The surface covered by the binder spanned strands, loops and flanking helices of a predicted bacterial nucleotidyltransferase, and mixed acidic side chains with exposed hydrophobic ones. The binder was an antibody Fv, numbered here sequentially along each chain. All structures and effects described were predicted from a structural model and, although plausible, were not verified by experiment.

Target sequence: MNHGLSEKTVEEIKGIFREHAEIDQAILYGSRAKGSYDAGSDIDIALVGNSLSLKDLLQIRIEIESLNLPYTVDLVLYHNIQSQDLIDHMNRVGRVIYDRDSRVK

Starting Fv sequences: VH: QVQLEQSGAEVKKPGSSVKVSCKASGPNFDRYFISWVRQAPGQGLEWMGRIFTMFGTTNYAQKFQGRVTFTADKSTATSYMELRSLKSEDTAVYYCARGDVESDEAGMDVWGLGTTVTVSS VL: DIVMTQSPLSLPVIPGEPASISCRSSQSLVAKNGNNFLDWYLQKPGQSPQLLIYLASNRASGVPDRFSGSGSGTDFTLTISRVEAEDVGVYYCLQSIQAPAYTFGGGTKLEIK

In silico complex, binder last:
């Protein structure tokens, strides 16, 4: 497992993202994207979508928390990222784990 | 402040391919969706697809799936659209257009001037 | 695919008077957060398209106050409160709720009488 998450965990999270047309892509980053994670590592996800608001982010966080996963899922809005170092990190090791229409890729 | 500069007009024969470039001036090219939109003579606008420049992830309109490829070169801040197996129906002006992923302004807010591609035998 | 239907196809106007352009979609453009994924573009003669309105009702930077967008769900309107000579061109709506199948309306040509 490159990111150390079960297929079930990933599909449950993606199931939530599918309900939000505002999400263009979800990018896994941080230790799990690099492969430097341990069992307790956070799941760091950036959501891409120009129309996503902070209110949307909070709603999505609530929905993910309702899954009762044994992980902390840390969500950020991609368009709020001001750190060039984080953008560069995502460029190098980020993984797209959700795309609104992956069949057209 | 961003401007999109497109490559010059092309005249092509049926069955060949064309590759149109779209160079962005200004910062943060890695944070764009670049969309491609075409317009046949006397016709309306037709959305072809887009690329997220950071990862090179692409979404193509179904009509073009299998015939078109978008790429992005972050080092030159240039996106490319290649359309293969050209037919006379592909004669059109091809526009590139940016969506700034960091802006709260949705939509394609910056457009290139267009590249005329003429497909004739 | 979502079909976008614009009316009228041609709209002759007298400068200084209002104009309205309709765009209807075959499916709802409203997302879960309440946003309508409907943009309006203007293509002036001999020019590239330019963004006027995004998310149904928000004016893009630099767009004059005389342009406004309204509507929700499947029925949208672009209104120009007082048409000026520089407003001539073809107006297109675009739905962006269904990637990668974004679709434009057929266009509305605004002309000066």
């Amino acid at each position: 497992m490159n990111h150390g998450l079960s297929e079930k965990t990933v599909e449950e999270i993606k199931g939530i993202f599918r309900e939000h047309a505002e999400i263009d892509q979800a990018i896994l980053y941080g230790s799990r994207a690099k492969g430097s994670y341990d069992a307790g590592s956070d799941i760091d996800i950036a959501l891409v979508g120009n129309s996503l608001s902070l209110k949307d982010l909070l709603q999505i966080r609530i929905e993910i928390e309702s899954l009762n996963l044994p992980y902390t899922v840390d969500l950020v809005l991609y368009h709020n990222i001001q750190s060039q170092d984080l953008i560069d990190h995502m460029n190098r090791v980020g993984r797209v784990i959700y795309d609104r229409d992956s069949r057209v890729k | 402040q961003v401007q999109l500069e497109q490559s010059g007009a092309e005249v092509k024969k049926p069955g060949s391919s064309v590759k149109v470039s779209c160079k962005a001036s200004g910062p943060n090219f890695d944070r764009y969706f670049i969309s491609w939109v075409r317009q046949a003579p006397g016709q309306g606008l037709e959305w072809m697809g887009r690329i997220f420049t950071m990862f090179g992830t692409t979404n193509y309109a179904q009509k073009f799936q299998g015939r078109v490829t978008f790429t992005a070169d972050k080092s030159t801040a240039t996106s490319y659209m290649e359309l293969r197996s050209l037919k006379s129906e592909d004669t059109a002006v091809y526009y590139c257009a940016r969506g700034d992923v960091e802006s709260d302004e949705a939509g394609m807010d910056v457009w290139g001037l267009g590249t005329t591609v003429t497909v004739s035998s | 695919d979502i079909v976008m239907t614009q009316s009228p196809l041609s709209l002759p106007v007298i400068p200084g008077e209002p104009a309205s352009i309709s765009c209807r979609s075959s499916q709802s453009l409203v997302a879960k957060n309440g946003n309508n994924f409907l943009d309006w573009y203007l293509q002036k003669p001999g020019q590239s398209p330019q963004l006027l309105i995004y998310l149904a009702s928000n004016r893009a930077s630099g767009v004059p106050d005389r342009f406004s967008g309204s509507g929700s769900g499947t029925d949208f309107t672009l209104t120009i409160s007082r048409v000026e000579a520089e407003d001539v061109g073809v107006y297109y709506c675009l739905q962006s709720i269904q990637a990668p199948a974004y679709t434009f309306g057929g266009g509305t040509k605004l002309e000066i009488k």

Each variant was built on and compared with the best design so far, termed the template, which changed only when a variant surpassed it.

Heavy-chain G99V with light-chain N35K gave reason to expect stronger binding, and this variant became the template. In CDR-H3, Gly99 had made no stable contact, and valine only grazed target Asn50. In CDR-L1, lysine gave up the hydrogen bond from Asn35 to the backbone of target Ser51. Heavy-chain Ala106 and light-chain Ile97, however, gained packing against target Asn50 and Ala21, respectively. The benefit may therefore have been indirect, and could not be assigned to either replacement.

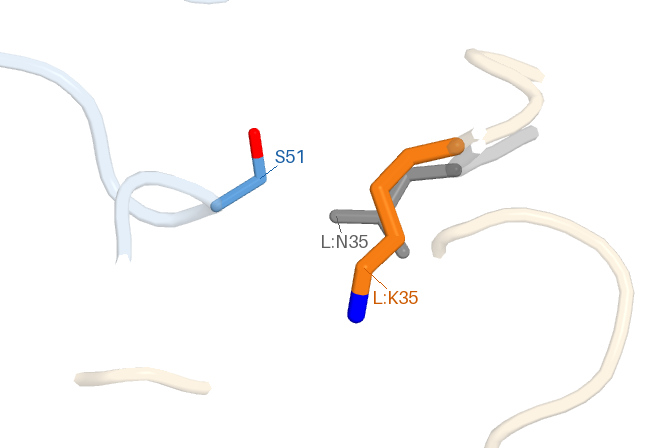
Light-chain N35K beside target Ser51, with the old side chain in gray, the new one in orange and target residues in blue. Throughout, dashed lines are the polar contacts of just the one model drawn; a bond that most other predictions lack is treated as absent in the text.

Heavy-chain N59T with light-chain K32R and A99T likely made the Fv a tighter binder, and all three were carried forward. Thr59 in CDR-H2 hydrogen-bonded to target Asp101, whereas asparagine had bonded to Asp99. Arg32 in CDR-L1 preserved the salt bridge to target Glu63 but lost packing on Glu19, and Thr99 in CDR-L3 lay against target Arg100 and Asp101 as alanine had. Small hydroxyl-bearing side chains plausibly suited this charged loop, although no replacement was tested alone.

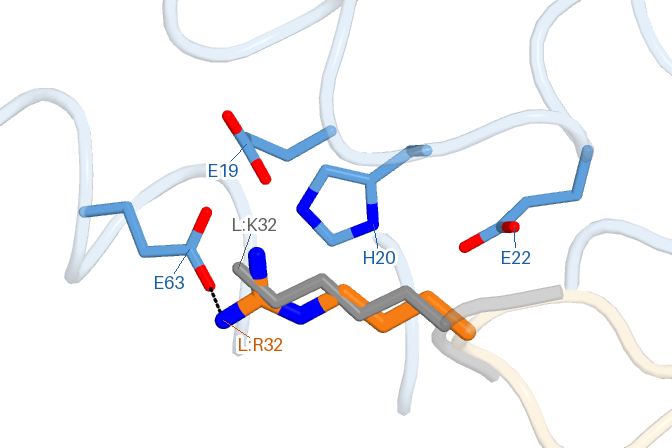
Light-chain K32R with target Glu19, His20, Glu22 and Glu63.

Predicted binding strength for heavy-chain R50D with light-chain T99Y seemed far lower than for the template. No reliable complex was obtained. Arg50 in CDR-H2 had formed a salt bridge with target Asp24, so aspartate would have turned attraction into repulsion. Tyrosine may also have crowded target Arg100 and Asp101, against which Thr99 had rested.

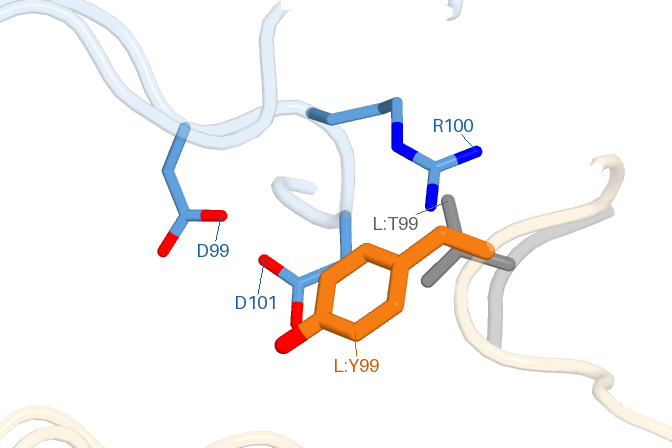
Light-chain T99Y superimposed on the template's pose, with target Asp99, Arg100 and Asp101.

The binder bearing heavy-chain R31Y and light-chain S96D was predicted to engage the target much less tightly than the template did. Its placement was uncertain. Arg31 in CDR-H1 had hydrogen-bonded to target Gln84 and packed against Ile87, a reach that a rigid ring might not reproduce. Ser96 in CDR-L3 had bound target Arg100 through its backbone, so an acidic side chain offered no assured gain.

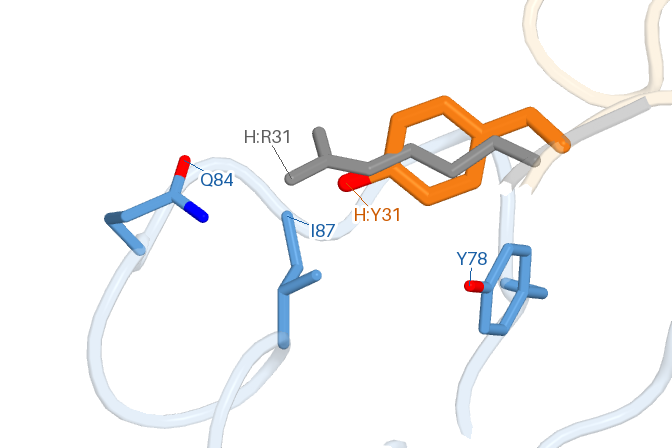
Heavy-chain R31Y with target Tyr78, Gln84 and Ile87.

There was reason to expect that heavy-chain R31Q alone strengthened binding, and it entered the template. Glutamine retained contact with target Ile87 and exchanged the hydrogen bond to Gln84 for one to Tyr78, against which it also packed. Heavy-chain Met54 additionally settled against target Met90. A shorter, neutral but still flexible side chain apparently suited this largely uncharged helical patch.

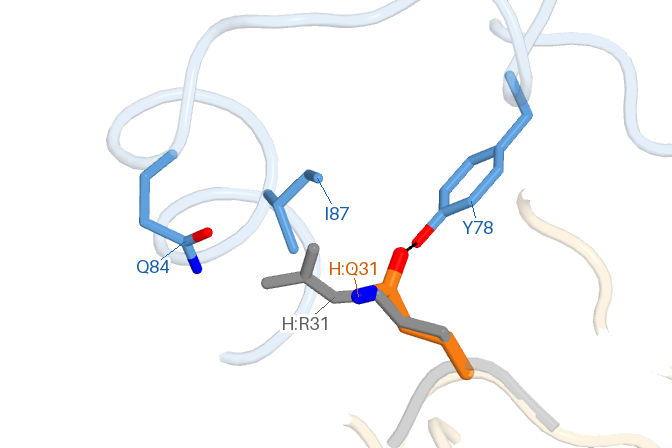
Heavy-chain R31Q with target Tyr78, Gln84 and Ile87.

Heavy-chain Q31Y likely made the Fv a far looser binder. The model could no longer position it with confidence. Made alone, this replacement showed that tyrosine at position 31 sufficed for a large predicted loss, perhaps because its ring could not fit beside target Tyr78 and Ile87 as the flexible glutamine and arginine had.

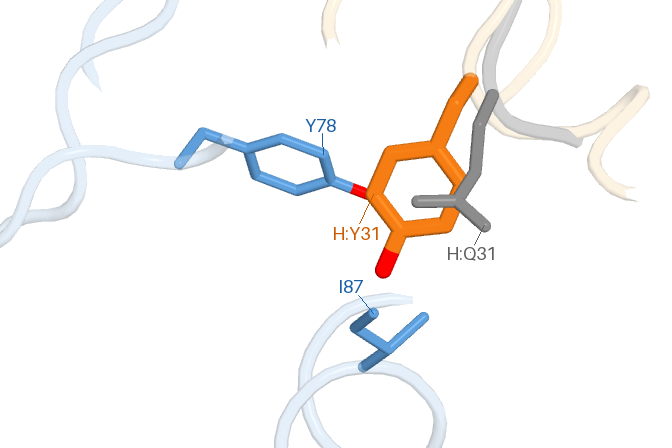
Heavy-chain Q31Y superimposed on the template's pose, with target Tyr78 and Ile87.

For heavy-chain R50S, computed binding strength seemed far below that of the template. No dependable pose emerged. In this template Arg50 formed salt bridges with target Asp24 and Asp101, despite lying near the like-charged Arg100. Serine introduced no repulsion, which suggested that losing the long cationic side chain was damaging in itself.

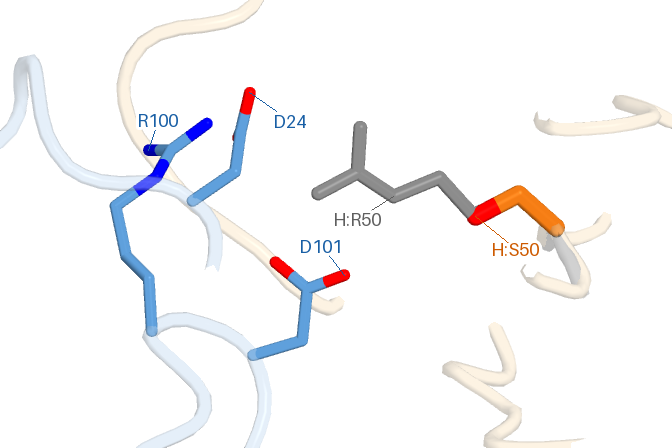
Heavy-chain R50S superimposed on the template's pose, with target Asp24, Arg100 and Asp101.

The binder carrying light-chain N33K, F37Y and I97D was expected to hold the target far less tightly than the template did. Its orientation was unresolved. In CDR-L1, Asn33 had hydrogen-bonded to target Ser51 and Asp56, and Phe37 had rested on Glu22, while Ile97 in CDR-L3 had packed against target Ala21. Lysine may have been too long despite its complementary charge, or aspartate unwelcome near Glu22, but the effects could not be separated.

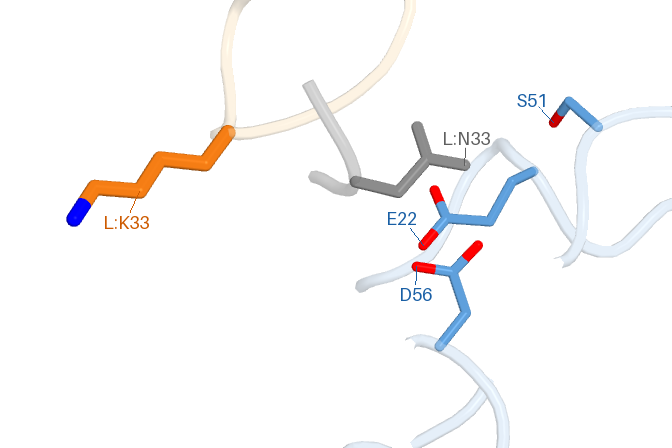
Light-chain N33K superimposed on the template's pose, with target Glu22, Ser51 and Asp56.

Heavy-chain E105S gave grounds to expect much weaker binding. Glu105 in CDR-H3 had only brushed target Asn50, whereas serine made a backbone hydrogen bond to it. The contacts thus did not explain the result.

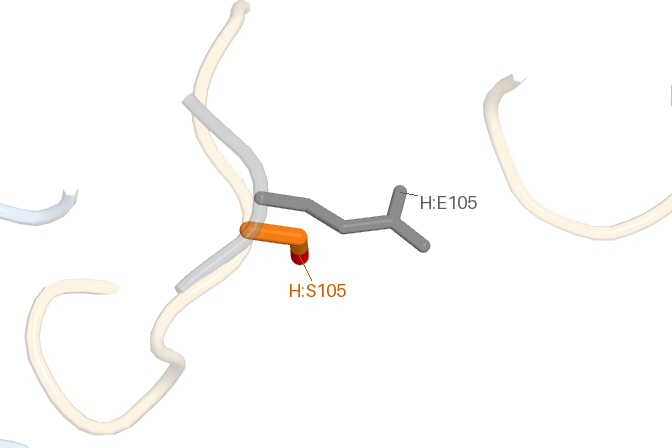
Heavy-chain E105S, with no target residue close enough to be drawn.

Light-chain F37G likely left the Fv a much looser binder than the template. No credible binding mode was found. Glycine removed the ring that had packed against target Glu22, and may also have deprived CDR-L1 of support for its conformation.

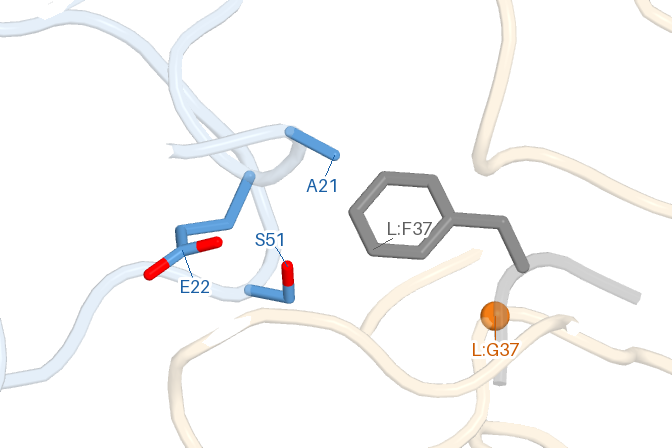
Light-chain F37G with target Ala21, Glu22 and Ser51.

Modelled binding strength for heavy-chain M54L with light-chain R32Y and I97Q appeared far lower than for the template. The complex was poorly defined. Met54 in CDR-H2 had lain against target Tyr78, Met90 and Asn91, where branched leucine might fit less readily. Tyrosine could not maintain the salt bridge from Arg32 to target Glu63, and glutamine put a polar group where Ile97 had met target Ala21. Any of these could have contributed.

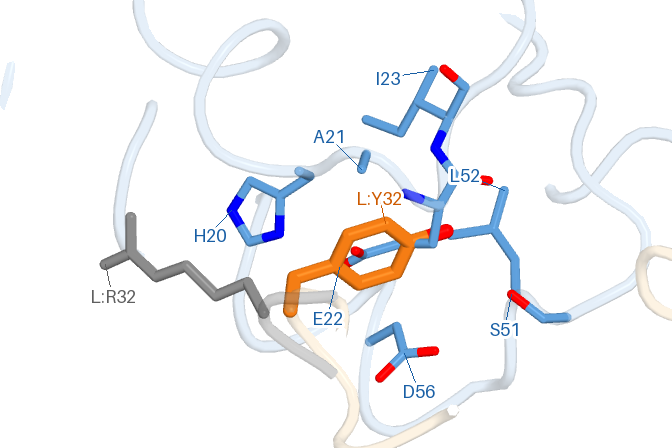
Light-chain R32Y superimposed on the template's pose, with target His20, Ala21, Glu22 and Asp56 among the residues drawn.

The binder bearing light-chain T99Y, P100W and Y102W was predicted to engage the target far less tightly than the template did. It could not be placed reliably. In CDR-L3, Thr99 had hydrogen-bonded to target Asp101, Pro100 had packed against Arg103, and the hydrogen bond from Tyr102 had gone to Arg100. The larger rings probably overfilled this polar region, although none was individually implicated.

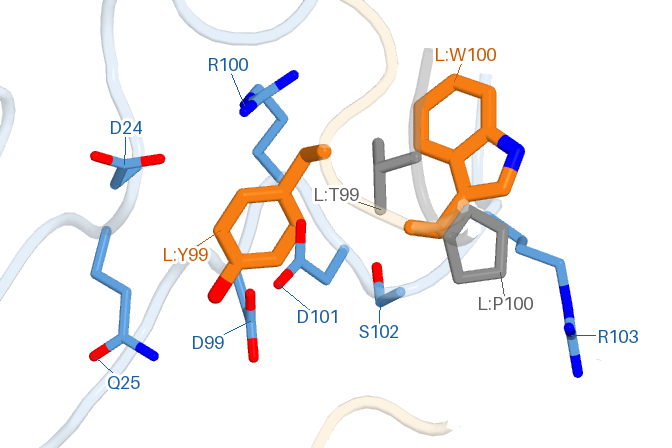
Light-chain T99Y and P100W superimposed on the template's pose, with target Asp99, Arg100, Asp101 and Arg103 among the residues drawn.

There was reason to expect that heavy-chain D30Y with light-chain A31S made binding stronger, and the pair joined the template. Asp30 in CDR-H1 had hydrogen-bonded to target Asn91; tyrosine instead bonded to Gln84 and packed along Ile87 and Asn91, its ring and hydroxyl matching the mixed character of that helix. In CDR-L1, serine turned a marginal contact with target Glu22 into a hydrogen bond, and neighbouring Arg32 gained a salt bridge to target Glu19. Either replacement, or both, may have accounted for the gain.

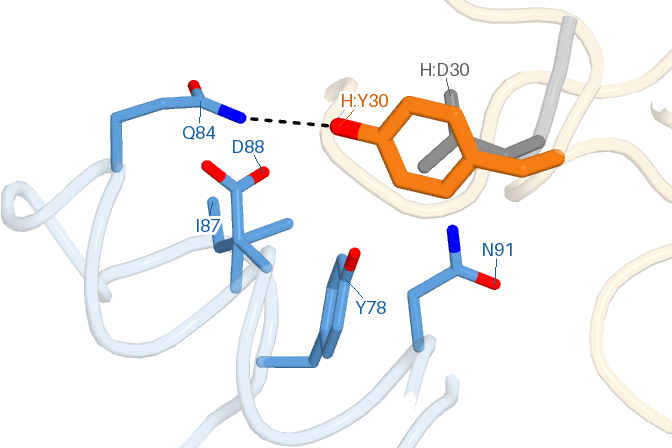
Heavy-chain D30Y with target Tyr78, Gln84, Ile87, Asp88 and Asn91.

Heavy-chain Y30D with light-chain R32S likely produced a far looser binder. Aspartate recovered its bond to target Asn91 but gave up Gln84 and Ile87. Serine reached the backbone of target Glu19 but could not form the salt bridge. The loss was consistent with a role for the aromatic packing, the positive charge or both.

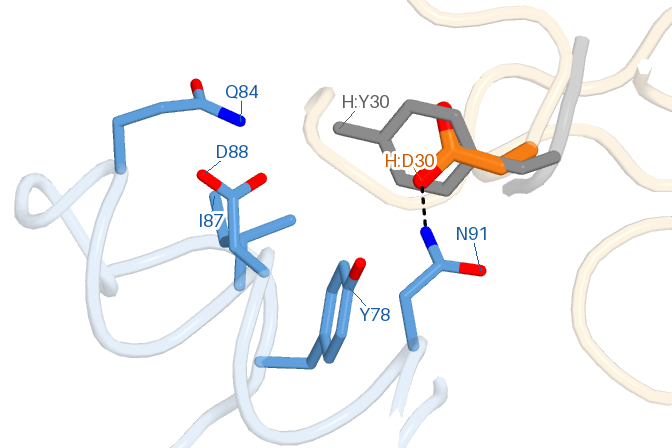
Heavy-chain Y30D with target Tyr78, Gln84, Ile87, Asp88 and Asn91.

Predicted binding strength for heavy-chain T57P with light-chain R32D seemed far below that of the template. The model settled on no trustworthy arrangement. Proline could not supply the hydrogen bond from Thr57 to target Gln25 and may have distorted CDR-H2, while aspartate would have put a like charge opposite target Glu19.

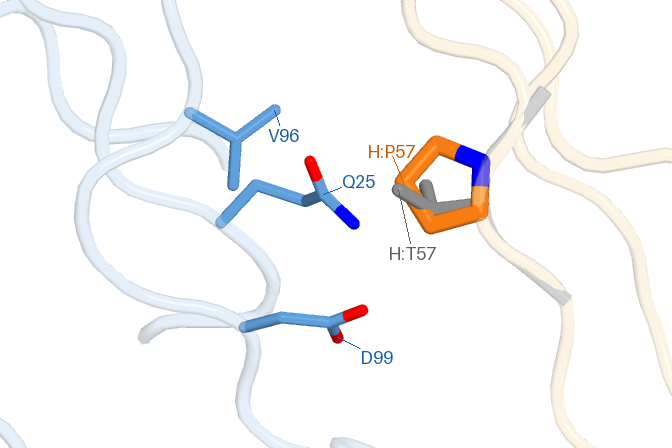
Heavy-chain T57P superimposed on the template's pose, with target Gln25, Val96 and Asp99.

The binder carrying heavy-chain F52G and light-chain S96A was expected to engage the target much less tightly than the template did. Phe52 in CDR-H2 had packed against target Gln25, whereas glycine made no lasting contact. Ala96 kept the backbone hydrogen bond to target Arg100, so the missing ring was the likelier cause, though it was not isolated.

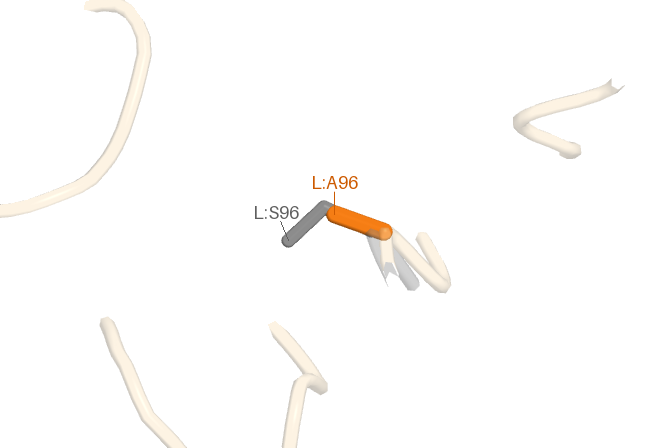
Light-chain S96A, with no target residue close enough to be drawn.

Heavy-chain V99L with light-chain S31G gave reason to expect far weaker binding. Leucine packed against target Asn50 more fully than valine had, but heavy-chain Glu105 lost its backbone bond to that residue. Glycine removed the hydrogen bond to target Glu22, and the salt bridge from light-chain Arg32 to target Glu19 also disappeared. The added packing apparently did not offset these changes.

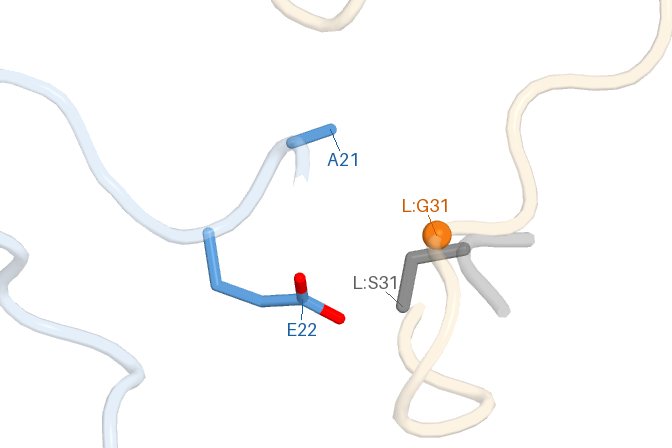
Light-chain S31G with target Ala21 and Glu22.

Heavy-chain F55Y with light-chain S31Y likely made the Fv a much looser binder. No convincing complex resulted. Phe55 in CDR-H2 had sat against target Ile27, Gly94 and Val96, a nonpolar site where an added hydroxyl might be buried without a partner. Tyrosine may equally have been too large where Ser31 had bonded to target Glu22.

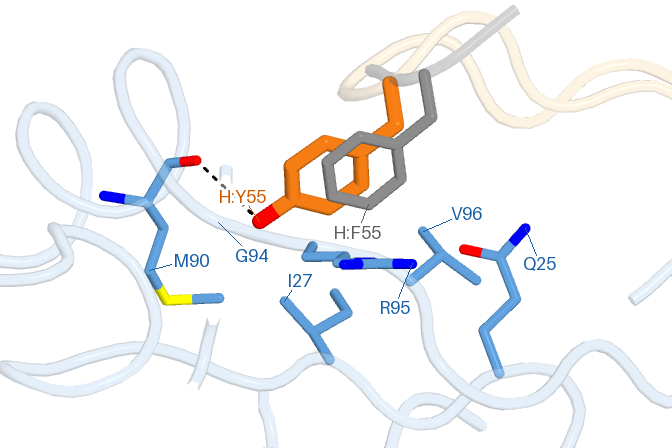
Heavy-chain F55Y with target Gln25, Ile27, Met90, Gly94, Arg95 and Val96.

The best design overall combined heavy-chain D30Y, R31Q, N59T and G99V with light-chain A31S, K32R, N35K and A99T. It was predicted to bind far better than the starting Fv, with a confidently modelled interface in which light-chain Lys35 formed salt bridges to target Glu22 and Asp56.

Final Fv sequences: VH: QVQLEQSGAEVKKPGSSVKVSCKASGPNFYQYFISWVRQAPGQGLEWMGRIFTMFGTTTYAQKFQGRVTFTADKSTATSYMELRSLKSEDTAVYYCARVDVESDEAGMDVWGLGTTVTVSS VL: DIVMTQSPLSLPVIPGEPASISCRSSQSLVSRNGKNFLDWYLQKPGQSPQLLIYLASNRASGVPDRFSGSGSGTDFTLTISRVEAEDVGVYYCLQSIQTPAYTFGGGTKLEIK

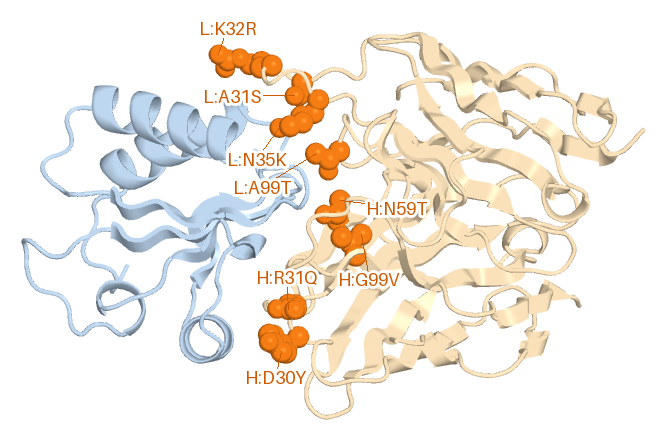
The final complex, with the target in pale blue, the binder in pale orange and side chains that differ from the start as orange spheres.

Taken together, the predictions favored positive charge opposite the target's acidic groups: heavy-chain Arg50 at Asp24 and Asp101, and light-chain Arg32 and Lys35 at Glu19, Glu22 and Asp56. They favored hydrophobic packing from heavy-chain Met54 and Phe55 on the patch around target Ile27, Tyr78 and Val96, and rings at heavy-chain Phe52 and light-chain Phe37 against target Gln25 and Glu22. On the helical face, the preferred heavy-chain pairing was an aromatic Tyr30 beside a flexible, neutral Gln31. Small polar side chains suited heavy-chain positions 57 and 59 and light-chain positions 31, 33 and 99, where they made hydrogen bonds.

Single replacements argued most clearly against tyrosine at heavy-chain 31, serine at heavy-chain 50 or 105, and glycine at light-chain 37. The remaining preferences rested on contacts and combined replacements. With that caveat, the predictions also disfavored charge reversal opposite target carboxylates, removal of packing rings, and added aromatic bulk in the light-chain loops.